# Minibinder design against a prolyl 4-hydroxylase domain protein

The target is a prolyl 4-hydroxylase alpha subunit Fe(2+) 2OG dioxygenase domain-containing protein from Gammaproteobacteria.

Target sequence: MIDYHRLYELANQLHQNYMAAQPFPHIVMEDVVEAGFLEQILQTFPTPEQTDSWRRMHVRSNNQDMQYAKLGLRSELEMPLQARQLIHALNSGPFLHFLERLTGIENLLPDPSLQGGGLHQILPGGVLGVHADFTRQERYQLDRRLNLLLFLNHDWQDQYGGNLELWSRDMSRCERNIRPEFGRCVIFNTDNTSFHGHPRRLTCPAGVTRKSIALYYYSNGRDDKSVRATTDTDWQSLPDLPKPESE

Starting binder: MDDPGLEIEFTRNGKTIILEFSEDDLREIVEEGQEEMLEEVREKVEKAADDDDDDDDDDGEELFEDALEAVQQFLRYYFGDDFAFFFFFE

Backbone model:
């Protein structure tokens, strides 16, 4: 399903492109997973109605949806076999070594609890606001270093919304707009200013959902100054943003 | 909790859990800092989990982790740029 030797060679060639990418280190890769295997995953991807195990989370404030109609399936025992096999491969030693060569981050660790990850689908009308992820995982006391997104959508249209947006570190502009096409893999560094999301509501047809597999990778400690290592300083780095309408 | 508040709704296995943060809750979190945020989010999650003793395949830590991320995103909106909501209004 994954040609690790090919990926090792690509990582050597693409490392500088990864590190130089704006607005923050990232890459968009095709053919990371063999297309035939991904088709099997897509064909067995559970619809919202096929299982009660989909976790739906809605986040609202002031009559505004910050997150809406995102379904997550994080428990490997409730996943179709092929999806679980792929997640195991993406968390394997050879794949971690590929990520280390690509990103320059050493001693990467997978998260077997799939925090923030697993199988995801966004329903029509769904949205995820632009945000930066938490950088410190409490469960295992590890630093979050990378996000990997693997998209499963054939013939996705820009007018549907749902393209992955990567935003400048000062939140002033969208610098990358990435269609969530079948087999496309996006890998990016996580820090307090790696702003991303799909902030436009999905207008895809009824019965069409935006499908992805999401994974995070960690390390025991980090040495970069863009991230605070302690929990008592993380939010003091958040931008001081004005409220809408109030003073 | 009339305004502005934060509501996080989780639905899984036919069960729905609602976490509510009043304006006063959120202001206290901002004033006291990160440790208060972690404590308040965990306390609300644990209270909601006490109402659901049948947690046979759920992880209360999973719920805490998701709720914490939602609260952090909201605090950026409430006390700064509502950038995420800016794109909702197109």
């Amino acid at each position: 399903m994954i040609d690790y030797h090919r990926l090792y060679e690509l990582a050597n060639q693409l490392h500088q492109n990864y590190m130089a990418a704006q607005p923050f280190p990232h890459i968009v890769m095709e053919d990371v997973v063999e297309a035939g295997f991904l088709e099997q995953i897509l064909q067995t991807f559970p619809t919202p109605e096929q299982t009660d195990s989909w976790r739906r989370m809605h986040v609202r404030s002031n009559n505004q949806d910050m997150q809406y109609a995102k379904l997550g399936l994080r428990s490997e025992l409730e996943m179709p076999l092929q999806a679980r096999q792929l997640i195991h491969a993406l968390n394997s030693g050879p794949f971690l070594h590929f990520l280390e060569r690509l990103t320059g981050i050493e001693n990467l660790l997978p998260d077997p609890s799939l925090q923030g990850g697993g199988l995801h689908q966004i329903l029509p009308g769904g949205v995820l606001g632009v945000h930066a992820d938490f950088t410190r995982q409490e469960r295992y006391q590890l630093d979050r270093r990378l996000n990997l997104l693997l998209f499963l959508n054939h013939d996705w249209q820009d007018q549907y919304g749902g393209n992955l947006e990567l935003w400048s570190r000062d939140m002033s502009r969208c610098e990358r707009n990435i269609r969530p096409e079948f087999g496309r893999c996006v890998i990016f560094n996580t820090d307090n200013t790696s702003f991303h999301g799909h902030p436009r509501r999905l207008t895809c047809p009824a019965g069409v959902t935006r499908k992805s597999i999401a994974l995070y990778y960690y390390s025991n400690g980090r040495d970069d100054k863009s991230v605070r290592a302690t929990t008592d300083t993380d939010w003091q780095s958040l931008p001081d943003l004005p409220k809408p309408e109030s003073e | 909790m009339d305004d502005p508040g934060l509501e996080i709704e989780f639905t899984r296995n036919g069960k729905t859990i609602i976490l509510e943060f009043s304006e006063d809750d959120l202001r206290e979190i901002v004033e006291e800092g990160q440790e208060e945020m972690l404590e308040e989010v965990r306390e609300k999650v644990e209270k909601a989990a006490d109402d659901d003793d049948d947690d046979d395949d759920d992880d209360g830590e999973e719920l805490f982790e998701d709720a914490l991320e939602a609260v952090q995103q909201f605090l950026r909106y409430y006390f700064g740029d509502d950038f995420a909501f800016f794109f909702f209004f197109e």

Nothing here has been tested at the bench: the structures and all effects on binding are computed predictions.

## Strand 1 and helix 3

The first candidate, E9L+E65D, is predicted to impair binding relative to the starting design, which remains the best design so far. On binder strand 1, L9 keeps the backbone hydrogen bond that E9 makes with target H58. On helix 3, D65 still forms salt bridges with target R74 and R139 and rests against Q115. The pose shifts, however, and binder R12 loses its hydrogen bond to the backbone of target S53. A shorter acid may have to pull the helix along to reach the same partners, though E9L could equally be responsible.

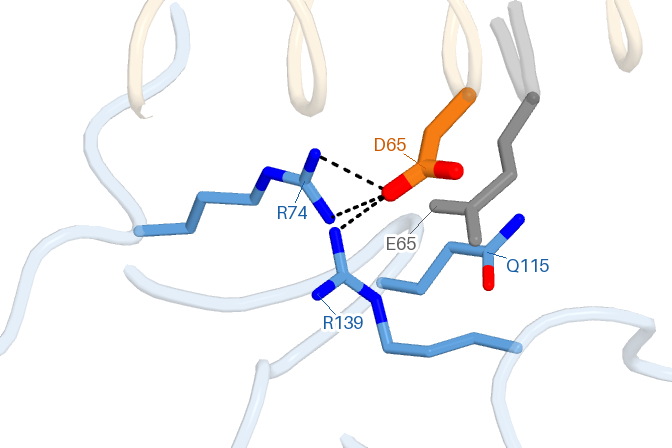
E65D beside target R74, Q115 and R139, with the old side chain in gray, the new one in orange and target residues in blue. Each close-up shows one of several predicted models, with close polar atoms joined by dashes; the discussion ignores those that don't recur across predictions.

With Q34L+D66Y, the modelled interaction gets much weaker, and no reliable pose emerges. Binder Q34, on helix 2, has no stable contact to lose, whereas D66 pairs with target R55 and lies against M57. Tyrosine removes that charge and adds a bulky ring, making it the likelier cause.

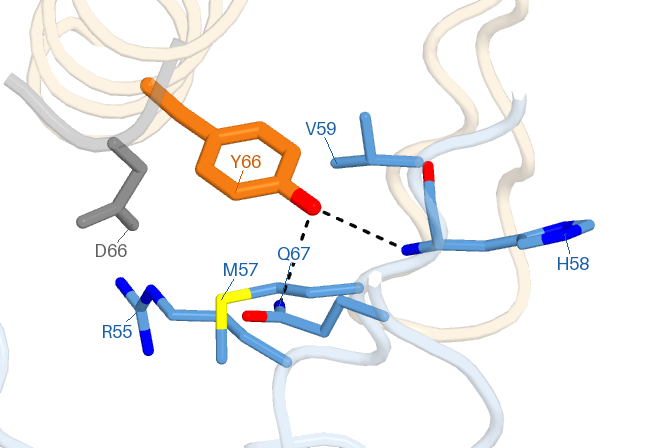
D66Y with target R55, M57, H58 and V59.

E9Y+L68F+F85Y is predicted to bind more weakly, and its placement on the target is uncertain. Of the original residues, only E9 has a steady contact, through its backbone; L68 on helix 3 and F85 in the tail loop have none. Both mutations at position 9 accompany a loss, so the glutamate may matter, but neither is tested alone.

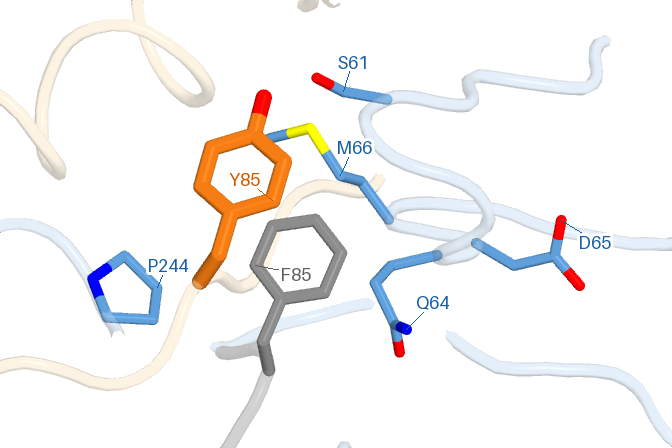
F85Y, overlaid on the earlier pose, near target S61, Q64, M66 and P244.

## The rim of the interface

E32F+E61V leaves predicted binding about the same. Binder E32, on helix 1, only grazes target W235, and phenylalanine finds no lasting partner there. V61 brushes target R139 as lightly as the glutamate does. In a shifted pose, binder Y77 gains backbone hydrogen bonds to target V130 and H131, but to no net benefit, and the mutations are not kept.

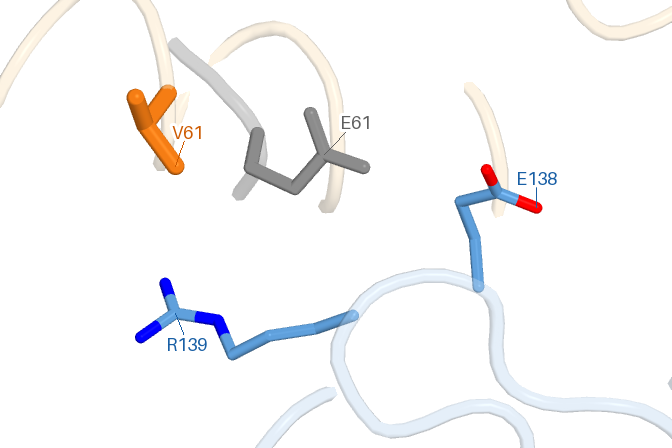
E61V next to target E138 and R139.

For D59Y+F87M, the modelled interaction is also essentially unchanged. Position 59, on helix 3, makes no steady contact as either residue. The flexible M87 settles against target M66, unlike the original phenylalanine, and the pose moves so that binder R76 meets target W235. These added contacts do not displace the starting design.

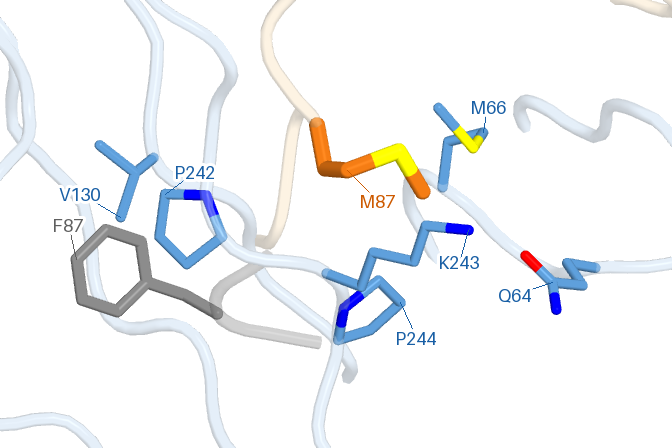
F87M near target Q64, M66 and V130, with the old binder overlaid on the new pose.

## Side chains along strand 1

E7D+F89Q is predicted to impair binding severely, leaving no dependable model of the complex. Binder E7 holds target R60 through both backbone hydrogen bonding and a salt bridge, while F89 in the tail has no regular partner. Aspartate keeps the charge but is a methylene shorter, so reach may be the problem.

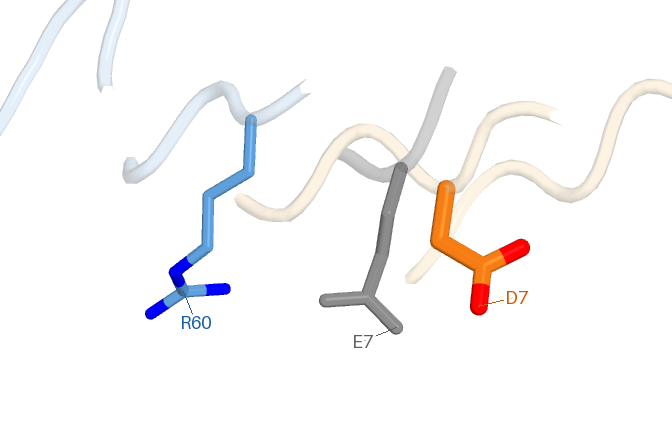
E7D and target R60, with the variant overlaid on the earlier pose.

The candidate F10K+M37F+F83Y is predicted to bind far more weakly, again without a trustworthy pose. Binder F10 lies against target R55 and M57, where a ring can cover the methionine and the arginine's hydrocarbon stem. Lysine would give up that surface and bring a positive charge close to the arginine. This is a plausible explanation, although binder M37 and F83, which lack steady target contacts, could matter to the fold.

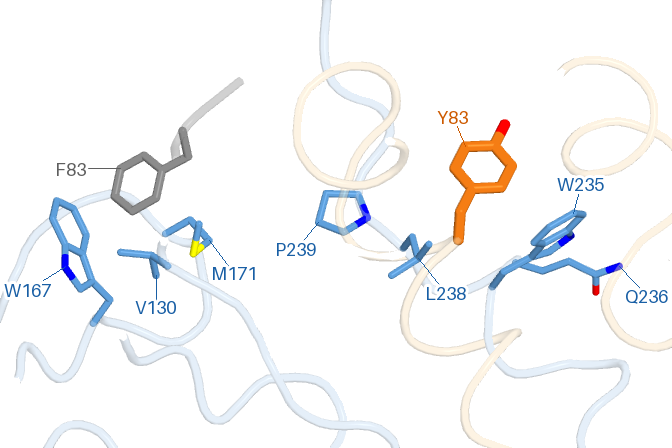
F83Y, overlaid on the earlier pose, near target W167, M171, W235 and L238.

## Helices 2 and 3 and the tail

Q34E+E62D makes no appreciable difference to predicted binding. Binder E62 forms salt bridges with target R55 and R74; in a shifted pose, D62 pairs with R74 and R139 instead. This cluster of arginines seems able to accommodate either acid. Binder E34 newly touches target T231 but also approaches the like-charged E138, so gains and costs may cancel.

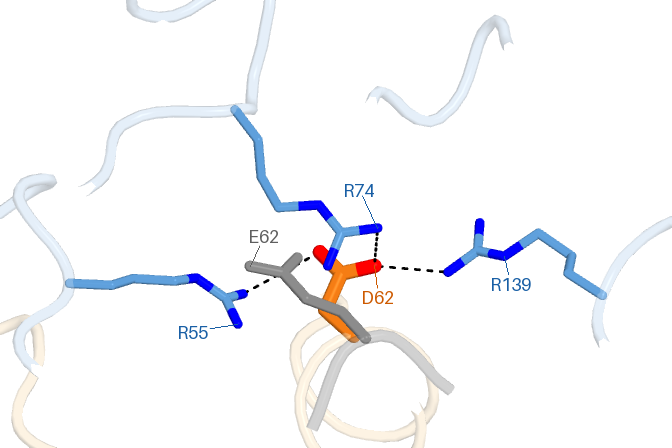
E62D among target R55, R74 and R139.

The modelled interaction holds roughly steady with Q34P+F79Y+F88L. Binder P34 gains contact with target W235, and Y79 rests on target L238, where the phenylalanine only skims P239 to L241. Position 88 stays without a stable partner, and binder D59 picks up a salt bridge to target R55. The contacts do not explain why this brings no gain, and the starting design stays in place.

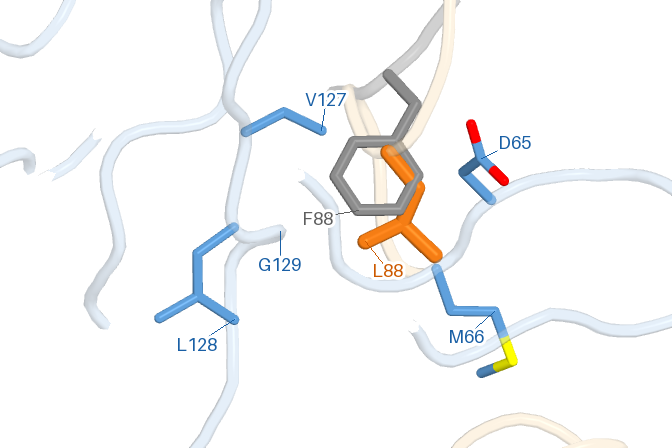
F88L near target M66, V127 and L128, with the old binder overlaid on the new pose.

L68E+F74Q is predicted to weaken binding sharply, and the complex cannot be modelled with confidence. Binder F74 sits against target S61 and M66, a nonpolar contact that glutamine would reproduce poorly. L68 has no steady target contact, but a charge in its place might disturb the binder's own packing.

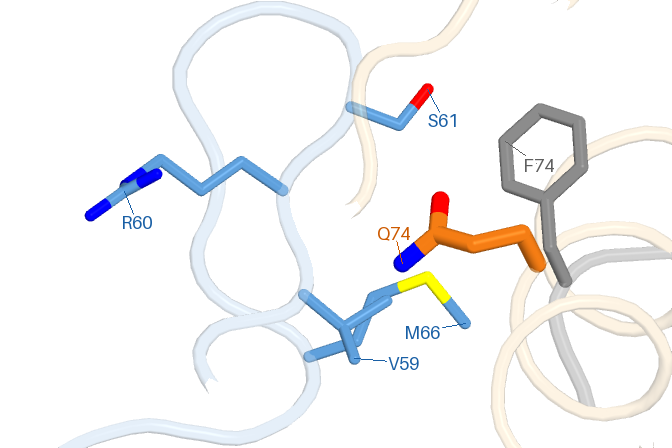
F74Q, overlaid on the earlier pose, with target V59, R60, S61 and M66.

With I8V+F85Y+F89R, predicted binding is much as before, and nothing is carried forward. The smaller V8 keeps the isoleucine's contact with target V59 but loses M57. As the pose shifts, binder R89 lands on target P199 and hydrogen bonds to it backbone to backbone, perhaps compensating. Y85 remains unengaged, and its tolerance here suggests that the loss with E9Y+L68F+F85Y comes from the other mutations.

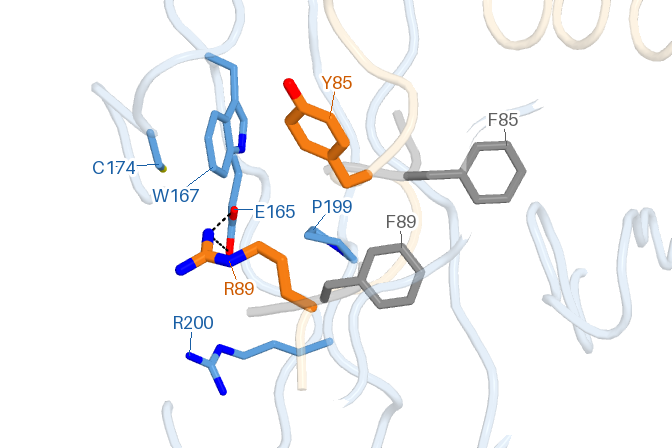
F89R and F85Y near target W167, P199 and R200, with the old binder overlaid on the new pose.

## The polar face of helix 3

G5L+E62S+E65Q is predicted to improve binding greatly and becomes the best design so far. Binder L5 keeps the glycine's backbone hydrogen bond to target S61. S62 trades salt bridges with target R55 and R74 for hydrogen bonds to R74 and Q115. Q65 gives up salt bridges with target R74 and R139, packs against Q115, Q137 and E138, and hydrogen bonds to the backbone of R136 and E138. Unlike glutamate, its amide can donate to backbone carbonyls and sit beside an acid without repulsion.

The pose shifts as well: binder D66 hydrogen bonds to target Q115, L68 meets target E138, and E69 is no longer close to the like-charged target D133. A better-seated helix may explain the gain, but the credit belongs to the mutations as a group.

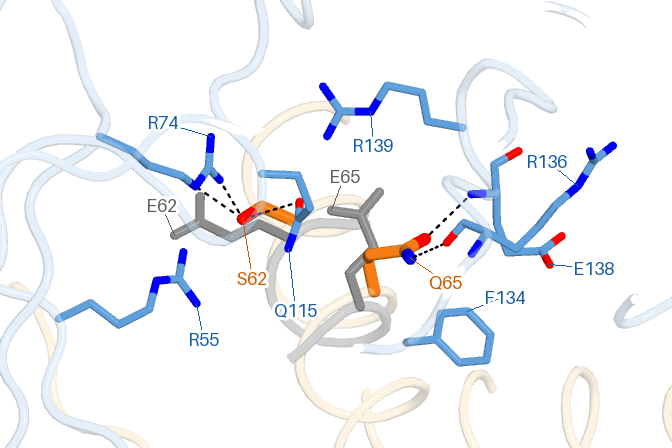
E65Q and E62S with target R55, R74, Q115, R136, E138 and R139.

Adding E69K+F87W makes the modelled interaction far weaker, with no convincing pose. In the best design so far, binder E69 lies on target F134 and forms a salt bridge with R144, which lysine would turn into a repulsion. Binder F87 now rests on target W167 and P199, so the larger tryptophan may also fit badly.

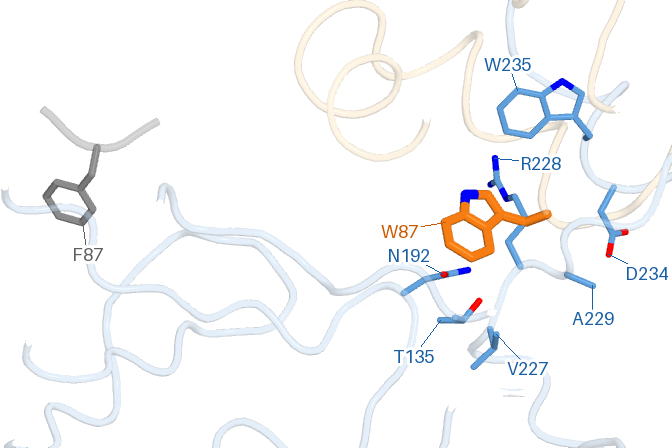
F87W, overlaid on the earlier pose, near target T135, N192 and W235.

S62D+Q72F has little effect on predicted binding and is not kept. Binder D62 retains the backbone hydrogen bond to target Q115 and replaces the serine's side-chain hydrogen bonds with a salt bridge to target R55. F72 stays on target F134 but loses the glutamine's contact with W235. The pose shifts, and binder Q73 loses its hydrogen bond to the backbone of target A132. An acid at position 62 appears tolerable, so removing that charge is unlikely to be the whole reason for the earlier gain.

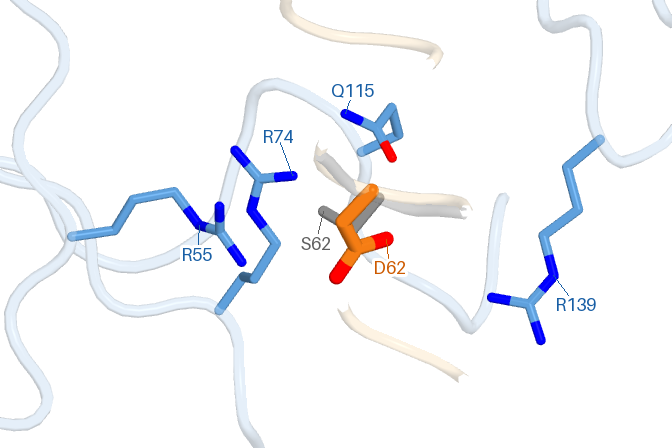
S62D with target R55, R74, Q115 and R139.

## Nonpolar and charged contacts on the strand and helices

R12L+F88L is predicted to bind more tightly and takes over as the best design so far. At the end of strand 1, L12 packs against target S53 and R55 as the arginine does. It forfeits a salt bridge with target E78 but also removes a positive charge from beside R55, which may be the better trade. Elsewhere, binder L38 reaches target E138, and the backbone of binder D58 hydrogen bonds to target R74. L88 has no steady contact and appears in an earlier neutral candidate, which points toward R12L without isolating it.

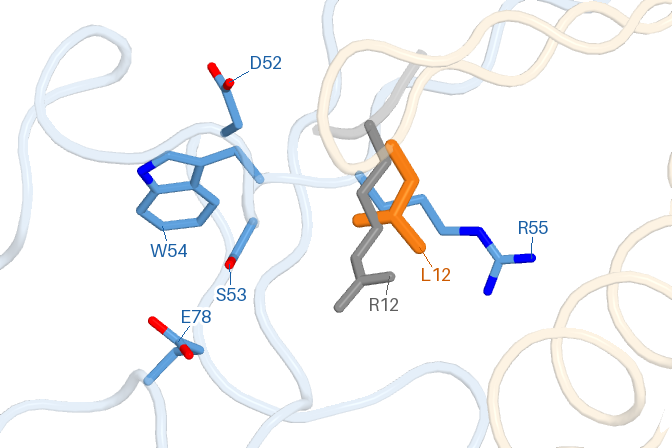
R12L with target D52, S53, W54, R55 and E78.

F74W+F86M is predicted to impair binding. Binder W74 keeps contact with target M66, hydrogen bonds to S61 and extends to L241, while M86 loses the phenylalanine's faint touch on target M171. Binder A70, Y78 and F79 gain packing, but D58 loses its salt bridge to target R74. The larger ring may unsettle the other end of helix 3, so added contacts need not be an advantage.

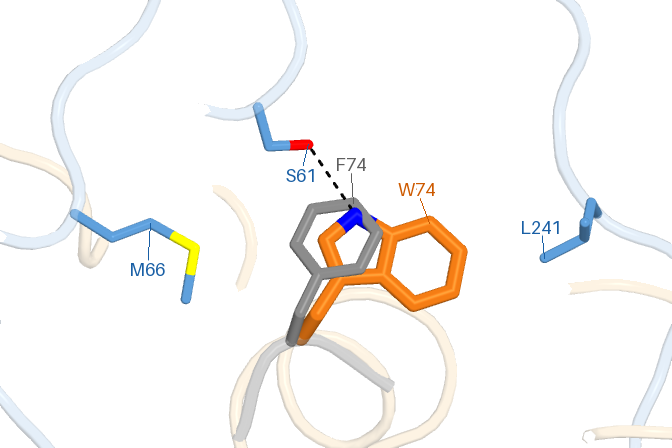
F74W against target S61, M66 and L241.

The modelled interaction gets much weaker with L6Q+F86K, and no pose is well supported. Binder L6 makes only glancing contact with target V59 and R60, and F86 with target M171, so lost contacts hardly explain the result. Both mutations replace hydrophobic side chains with polar ones and could destabilize the binder itself.

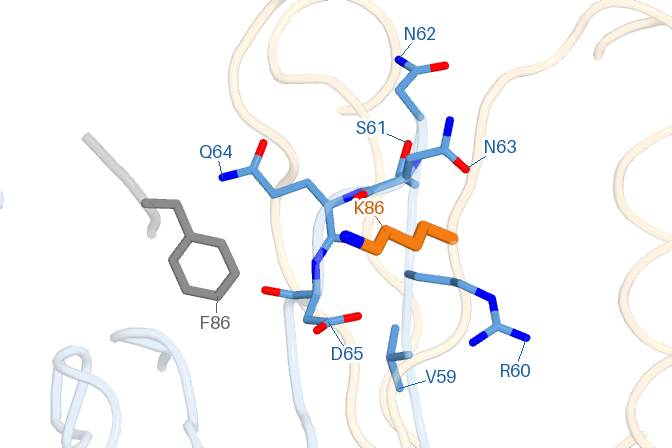
F86K, overlaid on the earlier pose, near the target stretch from V59 to D65.

V30L+E69R+R76I is predicted to bind far more weakly. Binder R69 still lies on target F134 but loses the salt bridge to R144. I76 has neither the arginine's hydrogen bond to the backbone of target N192 nor its packing on F195, and L30 loses slight contact with target W235 and L241. In the shifted pose, binder D58 and D59 part from target R74, and L38 from target E138. Both charge reversals at position 69 accompany large losses, though always alongside other mutations.

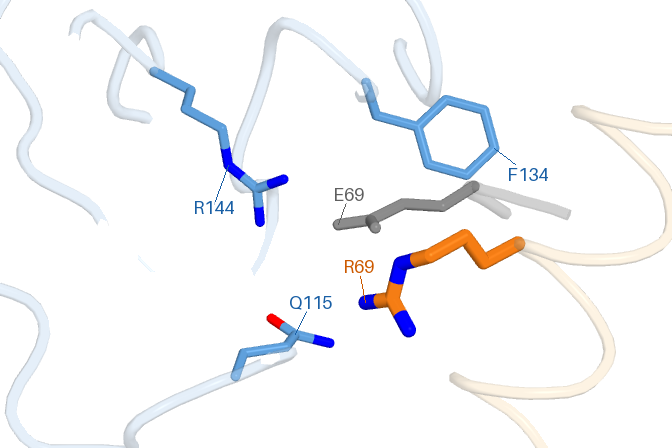
E69R with target Q115, F134 and R144.

## The resulting design

The best design overall carries G5L+R12L+E62S+E65Q+F88L. It is predicted to bind much more tightly than the starting design, with a confidently modelled interface.

Final binder: MDDPLLEIEFTLNGKTIILEFSEDDLREIVEEGQEEMLEEVREKVEKAADDDDDDDDDDGESLFQDALEAVQQFLRYYFGDDFAFFFLFE

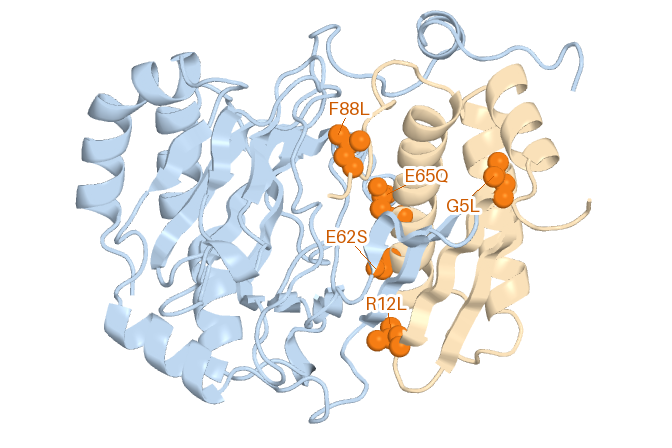
The whole final complex, with the target in pale blue, the binder in pale orange and side chains that differ from the start as orange spheres.

## What the target wants from a binder

The predictions favor a strand paired with the target's R56 to R60 segment and a helix running alongside it. Because mutations always come in groups, individual preferences are inferences. On the binder strand, the models favor glutamate at 7 and 9 near target R60, a branched hydrophobe at 8, phenylalanine at 10 against target R55 and M57, and leucine at 12. Leucine at 5 belongs to the largest gain, and the one at 6 is best left alone.

On helix 3, they favor serine or aspartate at 62 and glutamine at 65, where it can reach the backbone of target R136 and E138. Acids suit binder 58 and 59 near target R74, 66 near R55, and 69 near R144. Further along, the preferred binder residues are leucine at 68 against target E138, phenylalanine at 74 against M66, and arginine at 76 by N192 and F195.

The predictions argue against positive charge at binder 10 or 69, a shorter acid at 7, a bulky ring at 66, and glutamine or tryptophan at 74. Extra contacts at the rim or in the tail bring little predicted benefit compared with changes that include the strand and the polar face of helix 3.